Side-chain substitutions in a minibinder against a phage tail tube protein

Target sequence: MKTITINGRDILRPNDFTPSREDVYAAEYTTCTGKLIADRIGWKYADMTLSWDTLPQAMLDVLTGMNGEATLAFEDNDGLHTERIIRGRFANIPTRFTGIDGNAAWQNISVEVRFIDVHY

Starting binder sequence: MSESEKEIIKELKKKAEKLLKKLKKKGDKEVFKAMKEQLKKIENEVDSMSPSKYVSRIEQYVDTLEYFI

In silico complex, binder last:
């Protein structure tokens, strides 16, 4: 089972989970001669939406229980990455089912996350 | 769609069906029904998604089945 972690808790890897990097600029302006000036200060992971077709209740509880920032850890070809995030909106109307053990799971979960830190 | 993508999809679908059968044997009817319907939904959407997106959906589906087994 492939996972990510949020605050050290294992969560199923989201659909199409490929965090991307974007440049961050301190300022962007046009000179009086018409030239564009942009001062790159670093990069960050772009804000993204995390989605699951099915997510067990225990994992959803990690998402709904976030207060303020959380720590997201994920692995790619460059190794393990750890980033601070802020949870945004849940975008879908989920449906629920319950197994014999009383463990619930939810379908069609989608949540926005924002990456906080700029890397210089 | 490339031939290697077709092979990956074929193997993932075979794995998903095997795990779904194993889930059925566990006797949890509500979980089995929900997961069977989820696979059907993914398959109904196959023509509206790229091969790489379809692979991602089936991979997560397999991982979810492994959670319930």
């Amino acid at each position: 089972m492939k996972t990510i972690t949020i605050n050290g808790r294992d969560i199923l890897r989201p659909n199409d989970f490929t965090p991307s990097r974007e440049d961050v600029y301190a300022a962007e302006y046009t000179t009086c001669t018409g030239k564009l000036i942009a001062d790159r200060i670093g990069w960050k992971y772009a804000d993204m939406t995390l989605s699951w077709d099915t997510l067990p209740q225990a994992m959803l509880d990690v998402l709904t229980g976030m207060n303020g920032e959380a720590t997201l850890a994920f692995e790619d070809n460059d190794g393990l990455h750890t980033e601070r995030i802020i949870r945004g909106r849940f975008a879908n109307i989920p449906t629920r089912f319950t197994g014999i053990d009383g463990n619930a799971a939810w379908q069609n979960i989608s949540v926005e996350v924002r990456f906080i830190d700029v890397h210089y | 769609m490339s031939e290697s993508e077709k092979e990956i999809i074929k193997e993932l679908k075979k794995k998903a069906e095997k795990l779904l059968k194993k889930l059925k044997k566990k006797g949890d009817k509500e979980v089995f029904k929900a997961m069977k319907e989820q696979l059907k939904k993914i398959e109904n959407e196959v023509d509206s998604m790229s091969p790489s997106k379809y692979v991602s959906r089936i991979e997560q589906y397999v991982d979810t089945l492994e959670y319930f087994i």

The site lay across the target's strands and neighbouring loops. The binder's second helix rested on target Phe97 and Asp53, and the loop before it met Gly99 and Ile100. Its third helix ran from target Asp16 past Thr54 and Pro56 to Ala105. All structures and binding effects described here were model predictions, and none should be taken as an experimental finding. Each mutant was built on the best design so far, called the template, and compared with it.

S56T with T64V strengthened predicted binding to the target. Binder Ser56 had hydrogen-bonded to the backbone of target Asp16, whereas threonine only grazed Pro14. Binder Val64 lay against target Thr54 as threonine had, with a methyl in place of a hydroxyl, which may have suited a partly buried spot. Binder Lys26 also reached target Ile100 and Asp101. Neither substitution was tested alone, and both entered the template.

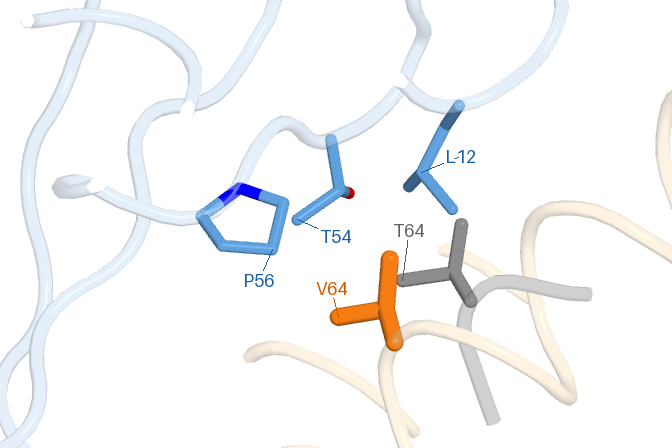
T64V beside target Leu12, Thr54 and Pro56, with the old side chain gray, the new one orange and target residues blue. Only one of the repeated predictions is pictured each time, with dashes for its possible hydrogen bonds; some don't hold up in repeat predictions, and the text doesn't count them.

For this binder, K53R was predicted to be binding-neutral. The binder's lysine had rested against target Asp16, and arginine added a salt bridge to it. Exposed charge pairs often gain little because water already solvates both partners well, and binder Arg57 also lost some packing. Lys53 stayed.

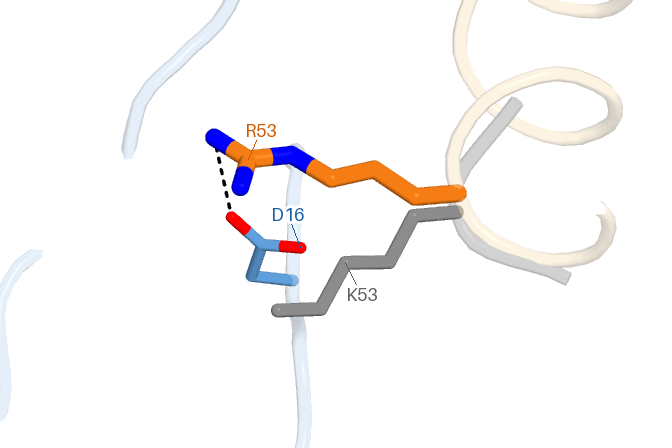
K53R beside target Asp16.

Applied to the template, V31L, A34L, Q38S and E59V strongly disfavored predicted binding. Binder Val31 and Ala34 had sat on target Phe97, Gln38 on Asp53 and Glu59 on Met1. The mutant could not be placed on the target with confidence. The larger leucines might have crowded Phe97, but no single cause could be identified, and the set was dropped.

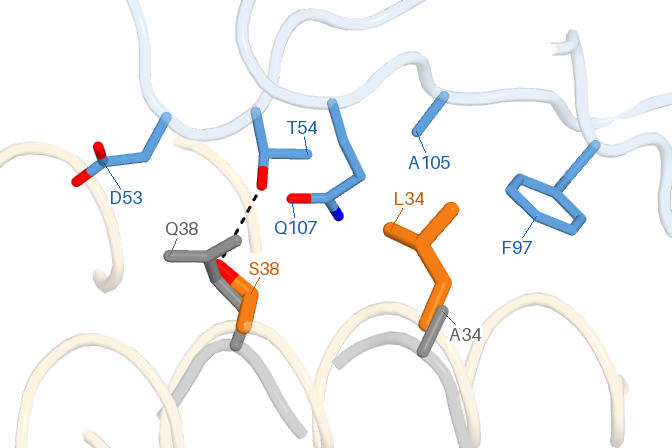
A34L and Q38S with target Asp53, Thr54, Phe97, Ala105 and Gln107.

The predicted consequence of M35V with V64L for complex formation was a large loss. Binder Met35 had touched target Phe97, which the shorter valine no longer reached consistently. Leu64 spread from target Thr54 onto Leu12 and Pro56, while binder Lys26 and Glu30 lost contacts with Ile100 and Thr98. The added bulk may have shifted the binder, or the methionine may have been missed. Neither substitution was kept.

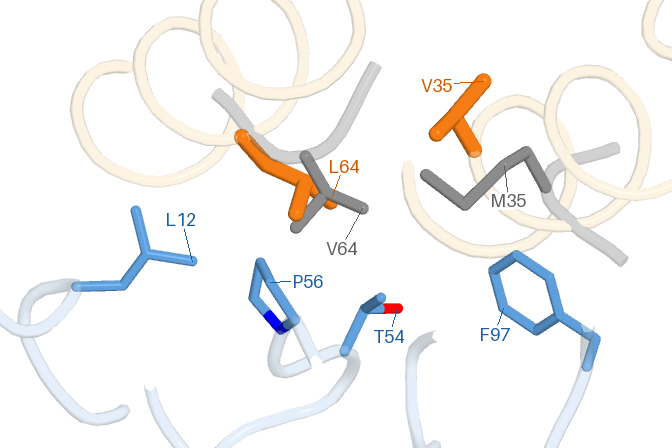
V64L and M35V with target Leu12, Thr54, Pro56 and Phe97.

Q60N counted as an upgrade to predicted binding. Binder Gln60 had hydrogen-bonded to target Asn15 and the backbones of Arg13, Asp53 and Thr54, and had leaned on Trp52. Asparagine, one methylene shorter, kept the bond to Arg13 and settled against Leu12. Since this substitution came alone, the gain was its own. The shorter amide perhaps fitted with less strain, although the sparser contacts did not explain the result. Asn60 joined the template.

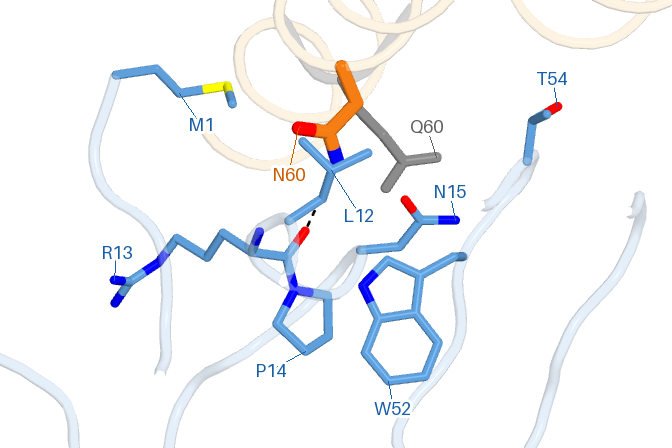
Q60N among target Met1, Leu12, Arg13, Pro14, Asn15, Trp52 and Thr54.

In the E30Q and Y67F mutant, the modelled interface bound about as well as before. Binder Gln30 retained glutamate's contact with target Phe97 and its hydrogen bond to the Thr98 backbone. Phe67 covered target Pro56 and Asn103 just as tyrosine had. Neither the charge nor the hydroxyl appeared essential, and the template was unchanged.

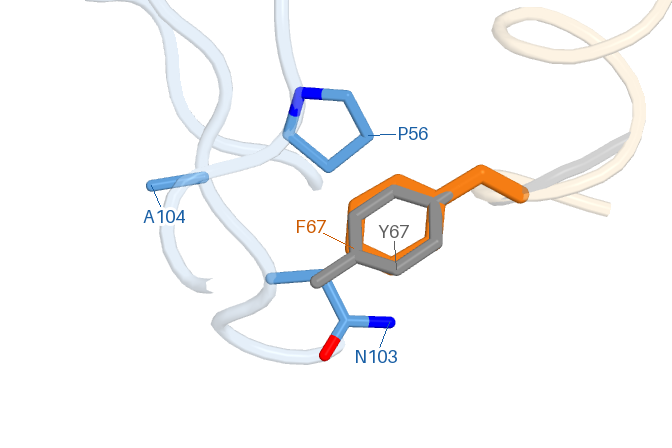
Y67F beside target Pro56, Asn103 and Ala104.

A34V with R57S left predicted binding essentially unchanged. Binder Val34 stayed on target Phe97 and extended to Gln107. Ser57 gave up arginine's salt bridge with target Asp53 but hydrogen-bonded to Asn15, and binder Glu30 lost its hold on Thr98. Gains and losses may have cancelled, and the pair was not adopted.

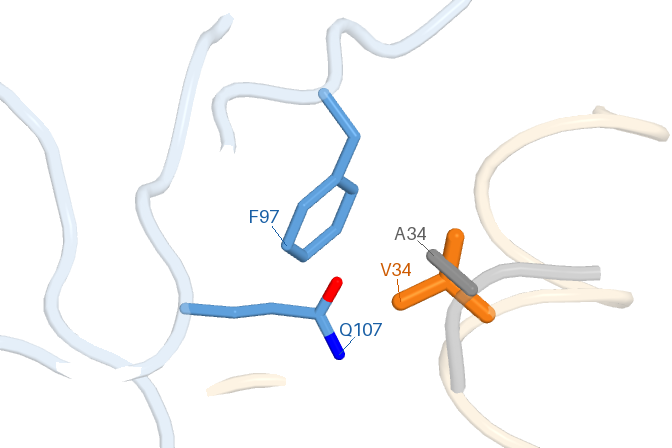
A34V beside target Phe97 and Gln107.

For this binder, A16S, K41R, K53E and D63A together helped predicted binding. Binder position 16 made no lasting target contact as either residue. Arg41 merely brushed target Gln107, where lysine had hydrogen-bonded to Asn108. Glu53 put a negative charge near target Asp16, normally an unfavorable arrangement. Ala63 kept aspartate's contact with target Met1 but not with Leu12, and binder Tyr67 gained a hydrogen bond to the Ala104 backbone. Removing a carboxylate from greasy neighbours and adding helix-friendly alanine could have helped, but no substitution was isolated. All four were carried forward.

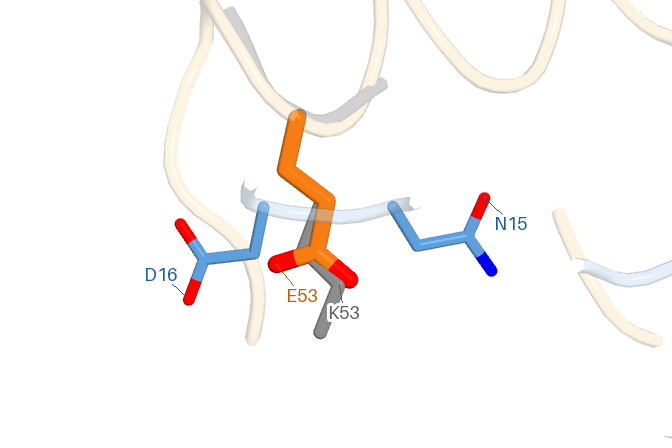
K53E beside target Asn15 and Asp16.

Applied to the new template, K26F, A34V, E53T and T56Q strongly disfavored modelled binding. Binder Phe26 lost both the packing on target Ile100 and the salt bridge to Asp101 that lysine had supplied. Val34 again touched target Phe97 and Gln107, Thr53 hydrogen-bonded to Asp16, and Gln56 lay against Arg13 as threonine had. Binder Glu30 came away from target Phe97 and Thr98. Loosening at this end of the site was a plausible cause, and the mutant was discarded.

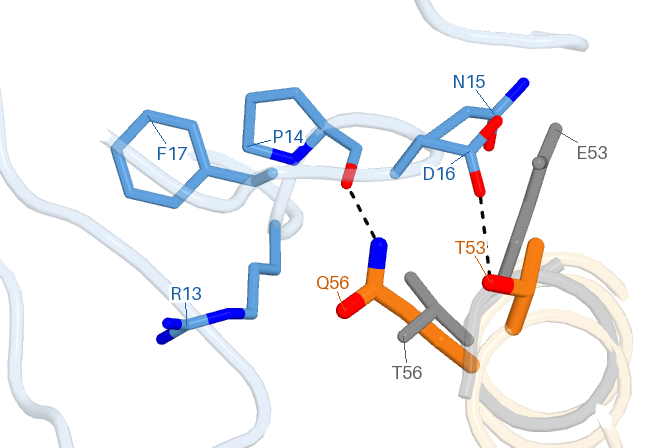
T56Q and E53T with target Arg13, Pro14, Asn15, Asp16 and Phe17.

E59N made no appreciable difference to predicted complex formation. Binder Glu59 had rested on target Met1, which the shorter asparagine hardly reached, while binder Val55 picked up a contact there. This peripheral position seemed undemanding, and glutamate was retained.

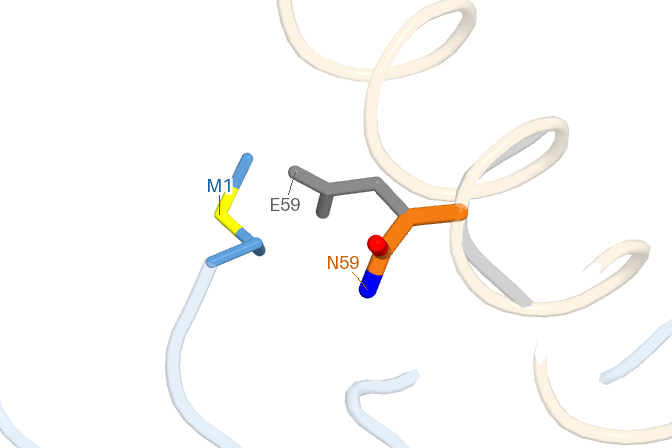
E59N beside target Met1.

K26S, I42N, N60M and Y67S amounted to a severe downgrade to predicted binding. No reliable bound arrangement emerged. In the template, binder Lys26 had met target Ile100 and Asp101, Ile42 had touched Asp53, Asn60 had bonded to the Arg13 backbone, and Tyr67 had covered Pro56. Methionine could not offer that hydrogen bond, and the other replacements removed nonpolar surface, so several supports probably went at once. The set was rejected.

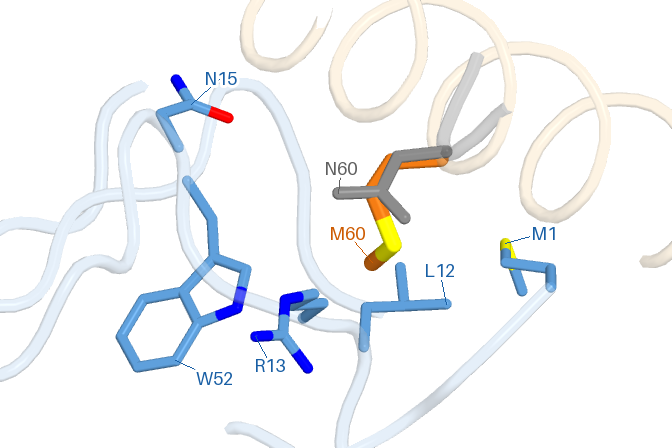
N60M laid onto the template's pose, with target Met1, Leu12, Arg13, Asn15 and Trp52.

For the R41W mutant, the interface was predicted to bind no differently. Binder Arg41 had only skimmed target Gln107, and tryptophan found no stable partner. A large hydrophobic ring apparently offered nothing without a surface to bury against, so Arg41 remained.

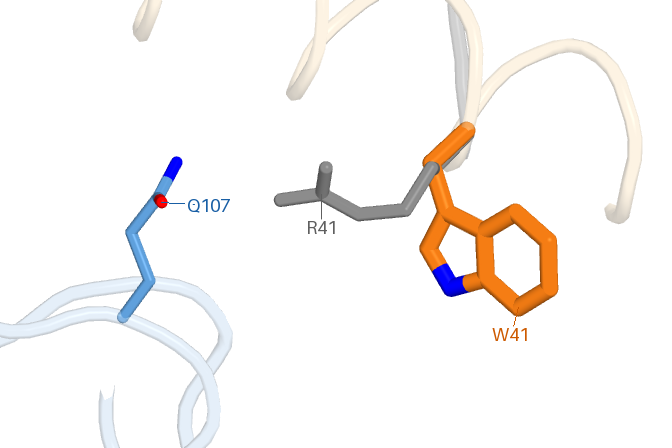
R41W beside target Gln107.

K26L, E53D, E59Q and Y67M left computed binding about where it was. Binder Leu26 lost the salt bridge to target Asp101 and scarcely met Ile100, suggesting that the lysine was dispensable. The binder's new Asp53 remained near the like charge of target Asp16 but hydrogen-bonded to its backbone, and Gln59 stayed on Met1. Met67 lost tyrosine's contacts with target Asn103 and Ala104 yet still covered Pro56, perhaps that position's main job. None was taken up.

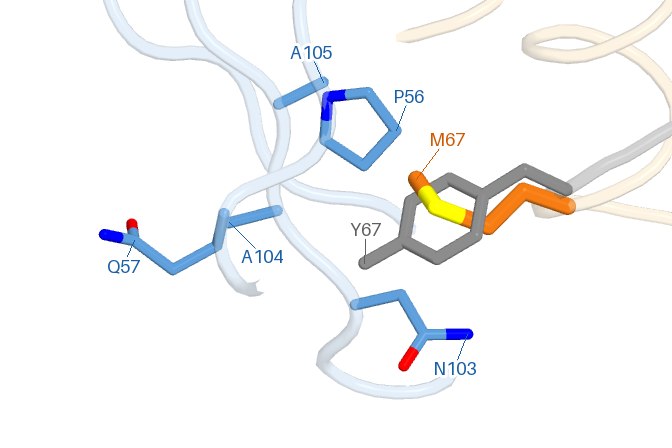
Y67M with target Pro56, Gln57, Asn103, Ala104 and Ala105.

For this binder, R41H with R57L greatly hindered predicted binding. The model found no convincing placement for the mutant. Binder Arg41 had been marginal, whereas Arg57 had lain against target Asn15 and paired with Asp53. Since serine at 57 had been tolerated in an earlier pair, losing the salt bridge seemed an insufficient explanation. Leucine may have been too nonpolar for those neighbours, though His41 could not be excluded. Both arginines stayed.

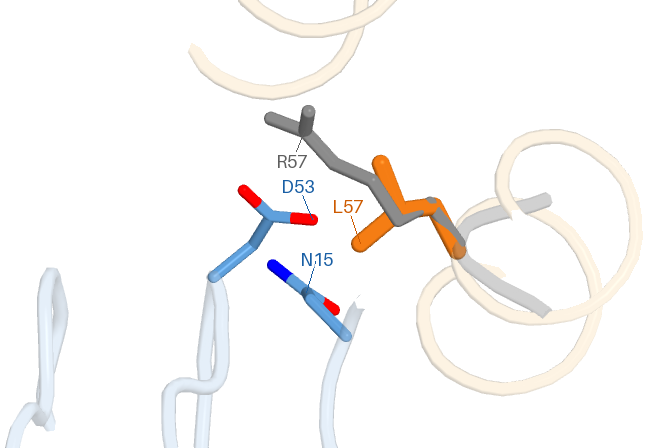
R57L laid onto the template's pose, with target Asn15 and Asp53.

Applied to the template, E30K was neutral for predicted binding. Binder Glu30 had touched target Phe97 and Thr98 and hydrogen-bonded to the Thr98 backbone, while lysine made only glancing contact with Thr98. Losing these contacts in earlier mutants was therefore more likely a sign of a shifted binder than the cause of their decline. Glu30 was kept.

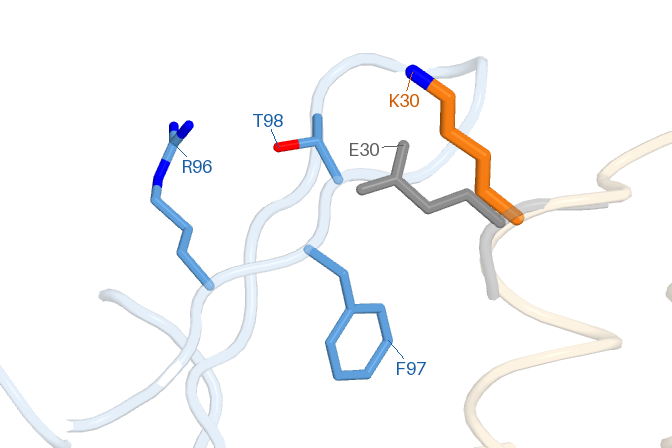
E30K beside target Arg96, Phe97 and Thr98.

For D28E with Q38E, the predicted effect on complex formation was negligible. Binder Glu28 reproduced aspartate's packing on target Gly99 and Ile100 and its hydrogen bond to the Ile100 backbone. Glu38 kept glutamine's bond to target Thr54 and added one to Gln107, but brought a like charge close to Asp53. These effects may have balanced, and the template stood.

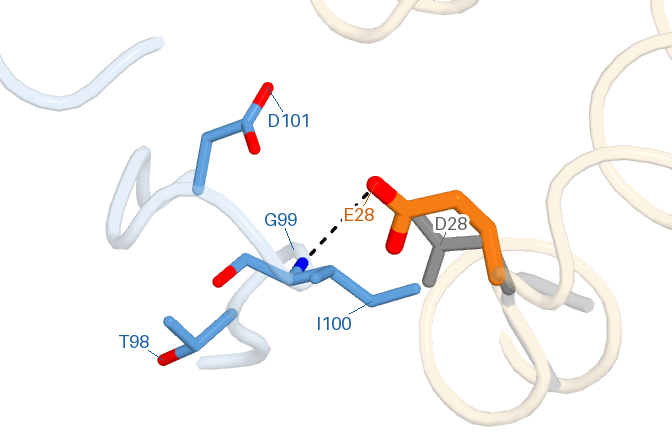
D28E along target Thr98, Gly99, Ile100 and Asp101.

F68I proved a large downgrade to modelled binding. The ring of binder Phe68 had nestled among target Phe97, Gly99, Asn103 and Ala105. Isoleucine still reached Phe97 and Gly99 but not Asn103 or Ala105, and its backbone bonded to Ile100. Meanwhile binder Asp28 lost its own bond to Ile100, and Lys26 its salt bridge to Asp101. The broad, flat ring probably both filled this hollow and kept the adjoining contacts aligned. Phe68 was retained.

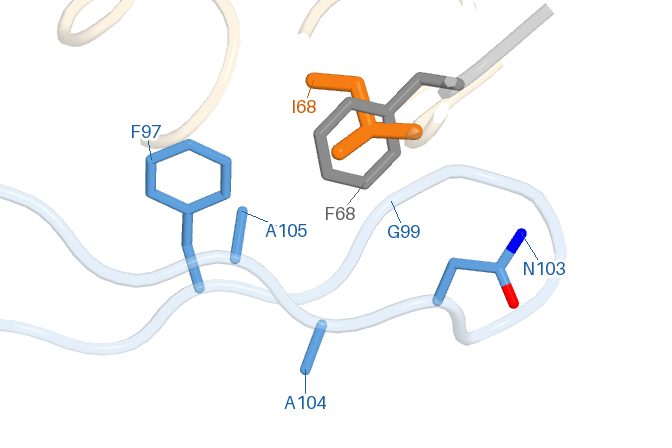
F68I among target Phe97, Gly99, Asn103, Ala104 and Ala105.

In the V31S and I42H mutant, the interface was predicted to bind worse. Binder Ser31 still touched target Phe97 and added a hydrogen bond to the Gly99 backbone. His42 hydrogen-bonded to target Asp53, where isoleucine had simply packed. The new polar bonds presumably failed to repay the loss of nonpolar surface and the cost of shedding water, and the pair was set aside.

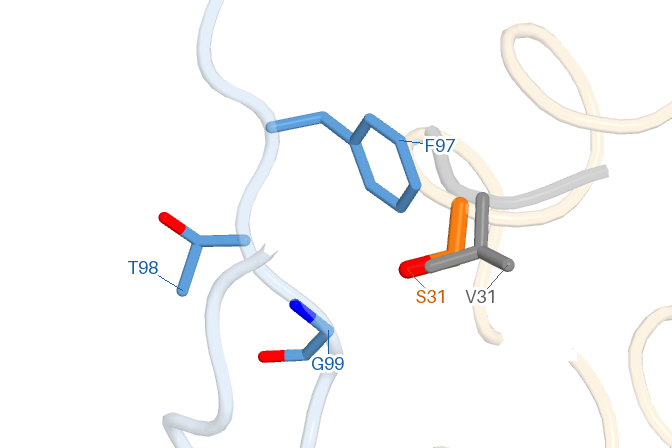
V31S beside target Phe97, Thr98 and Gly99.

A34L with E53R weakened predicted binding to the target. Binder Arg53 replaced the like-charge pairing with a salt bridge to target Asp16 and also touched Asn15. Leu34 stayed on target Phe97, but binder Glu30 lost contact with Phe97 and Thr98. Arginine had been harmless in place of lysine earlier, so crowding by leucine was the likelier, though unproven, explanation. Neither substitution was kept.

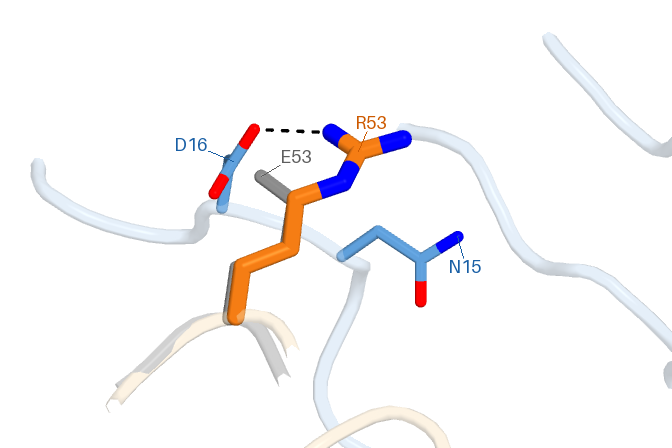
E53R beside target Asn15 and Asp16.

The best design was thus the template carrying A16S, K41R, K53E, S56T, Q60N, D63A and T64V. It was predicted to bind far better than the starting binder, with a confidently modelled interface.

Final binder sequence: MSESEKEIIKELKKKSEKLLKKLKKKGDKEVFKAMKEQLKRIENEVDSMSPSEYVTRIENYVAVLEYFI

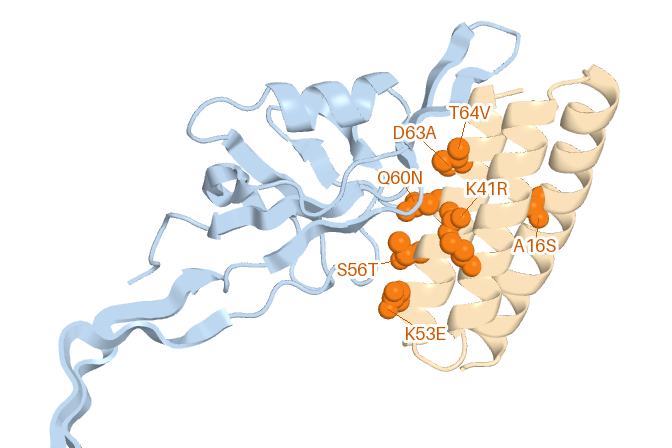
The final complex, with the target pale blue, the binder pale orange and side chains that differ from the start as orange spheres.

The predictions favored a closely fitted nonpolar patch around target Phe97, with an aromatic ring at binder position 68, valine at 31 and a small residue at 34. Along the third helix, they favored asparagine at 60 to meet the target's Arg13 backbone, compact valine at 64 over Thr54, and a sizeable hydrophobic side chain at 67 over Pro56. The evidence was clearest for Phe68 and Asn60, which were tested singly. Other preferences, including Thr56 and Ala63, rested on combined substitutions.

At the edges, the predictions accepted either acidic residue at binder position 28 against the target's Ile100 backbone, and a polar residue at 57 near Asn15 and Asp53. Binder positions 30, 41, 53 and 59 tolerated varied side chains, and a salt bridge to target Asp16 brought no predicted benefit. The clearest thing to avoid was trading the ring at 68 for isoleucine. Less certainly, the predictions argued against leucine at 34, 57 or 64, and against polar replacements for Val31 and Ile42.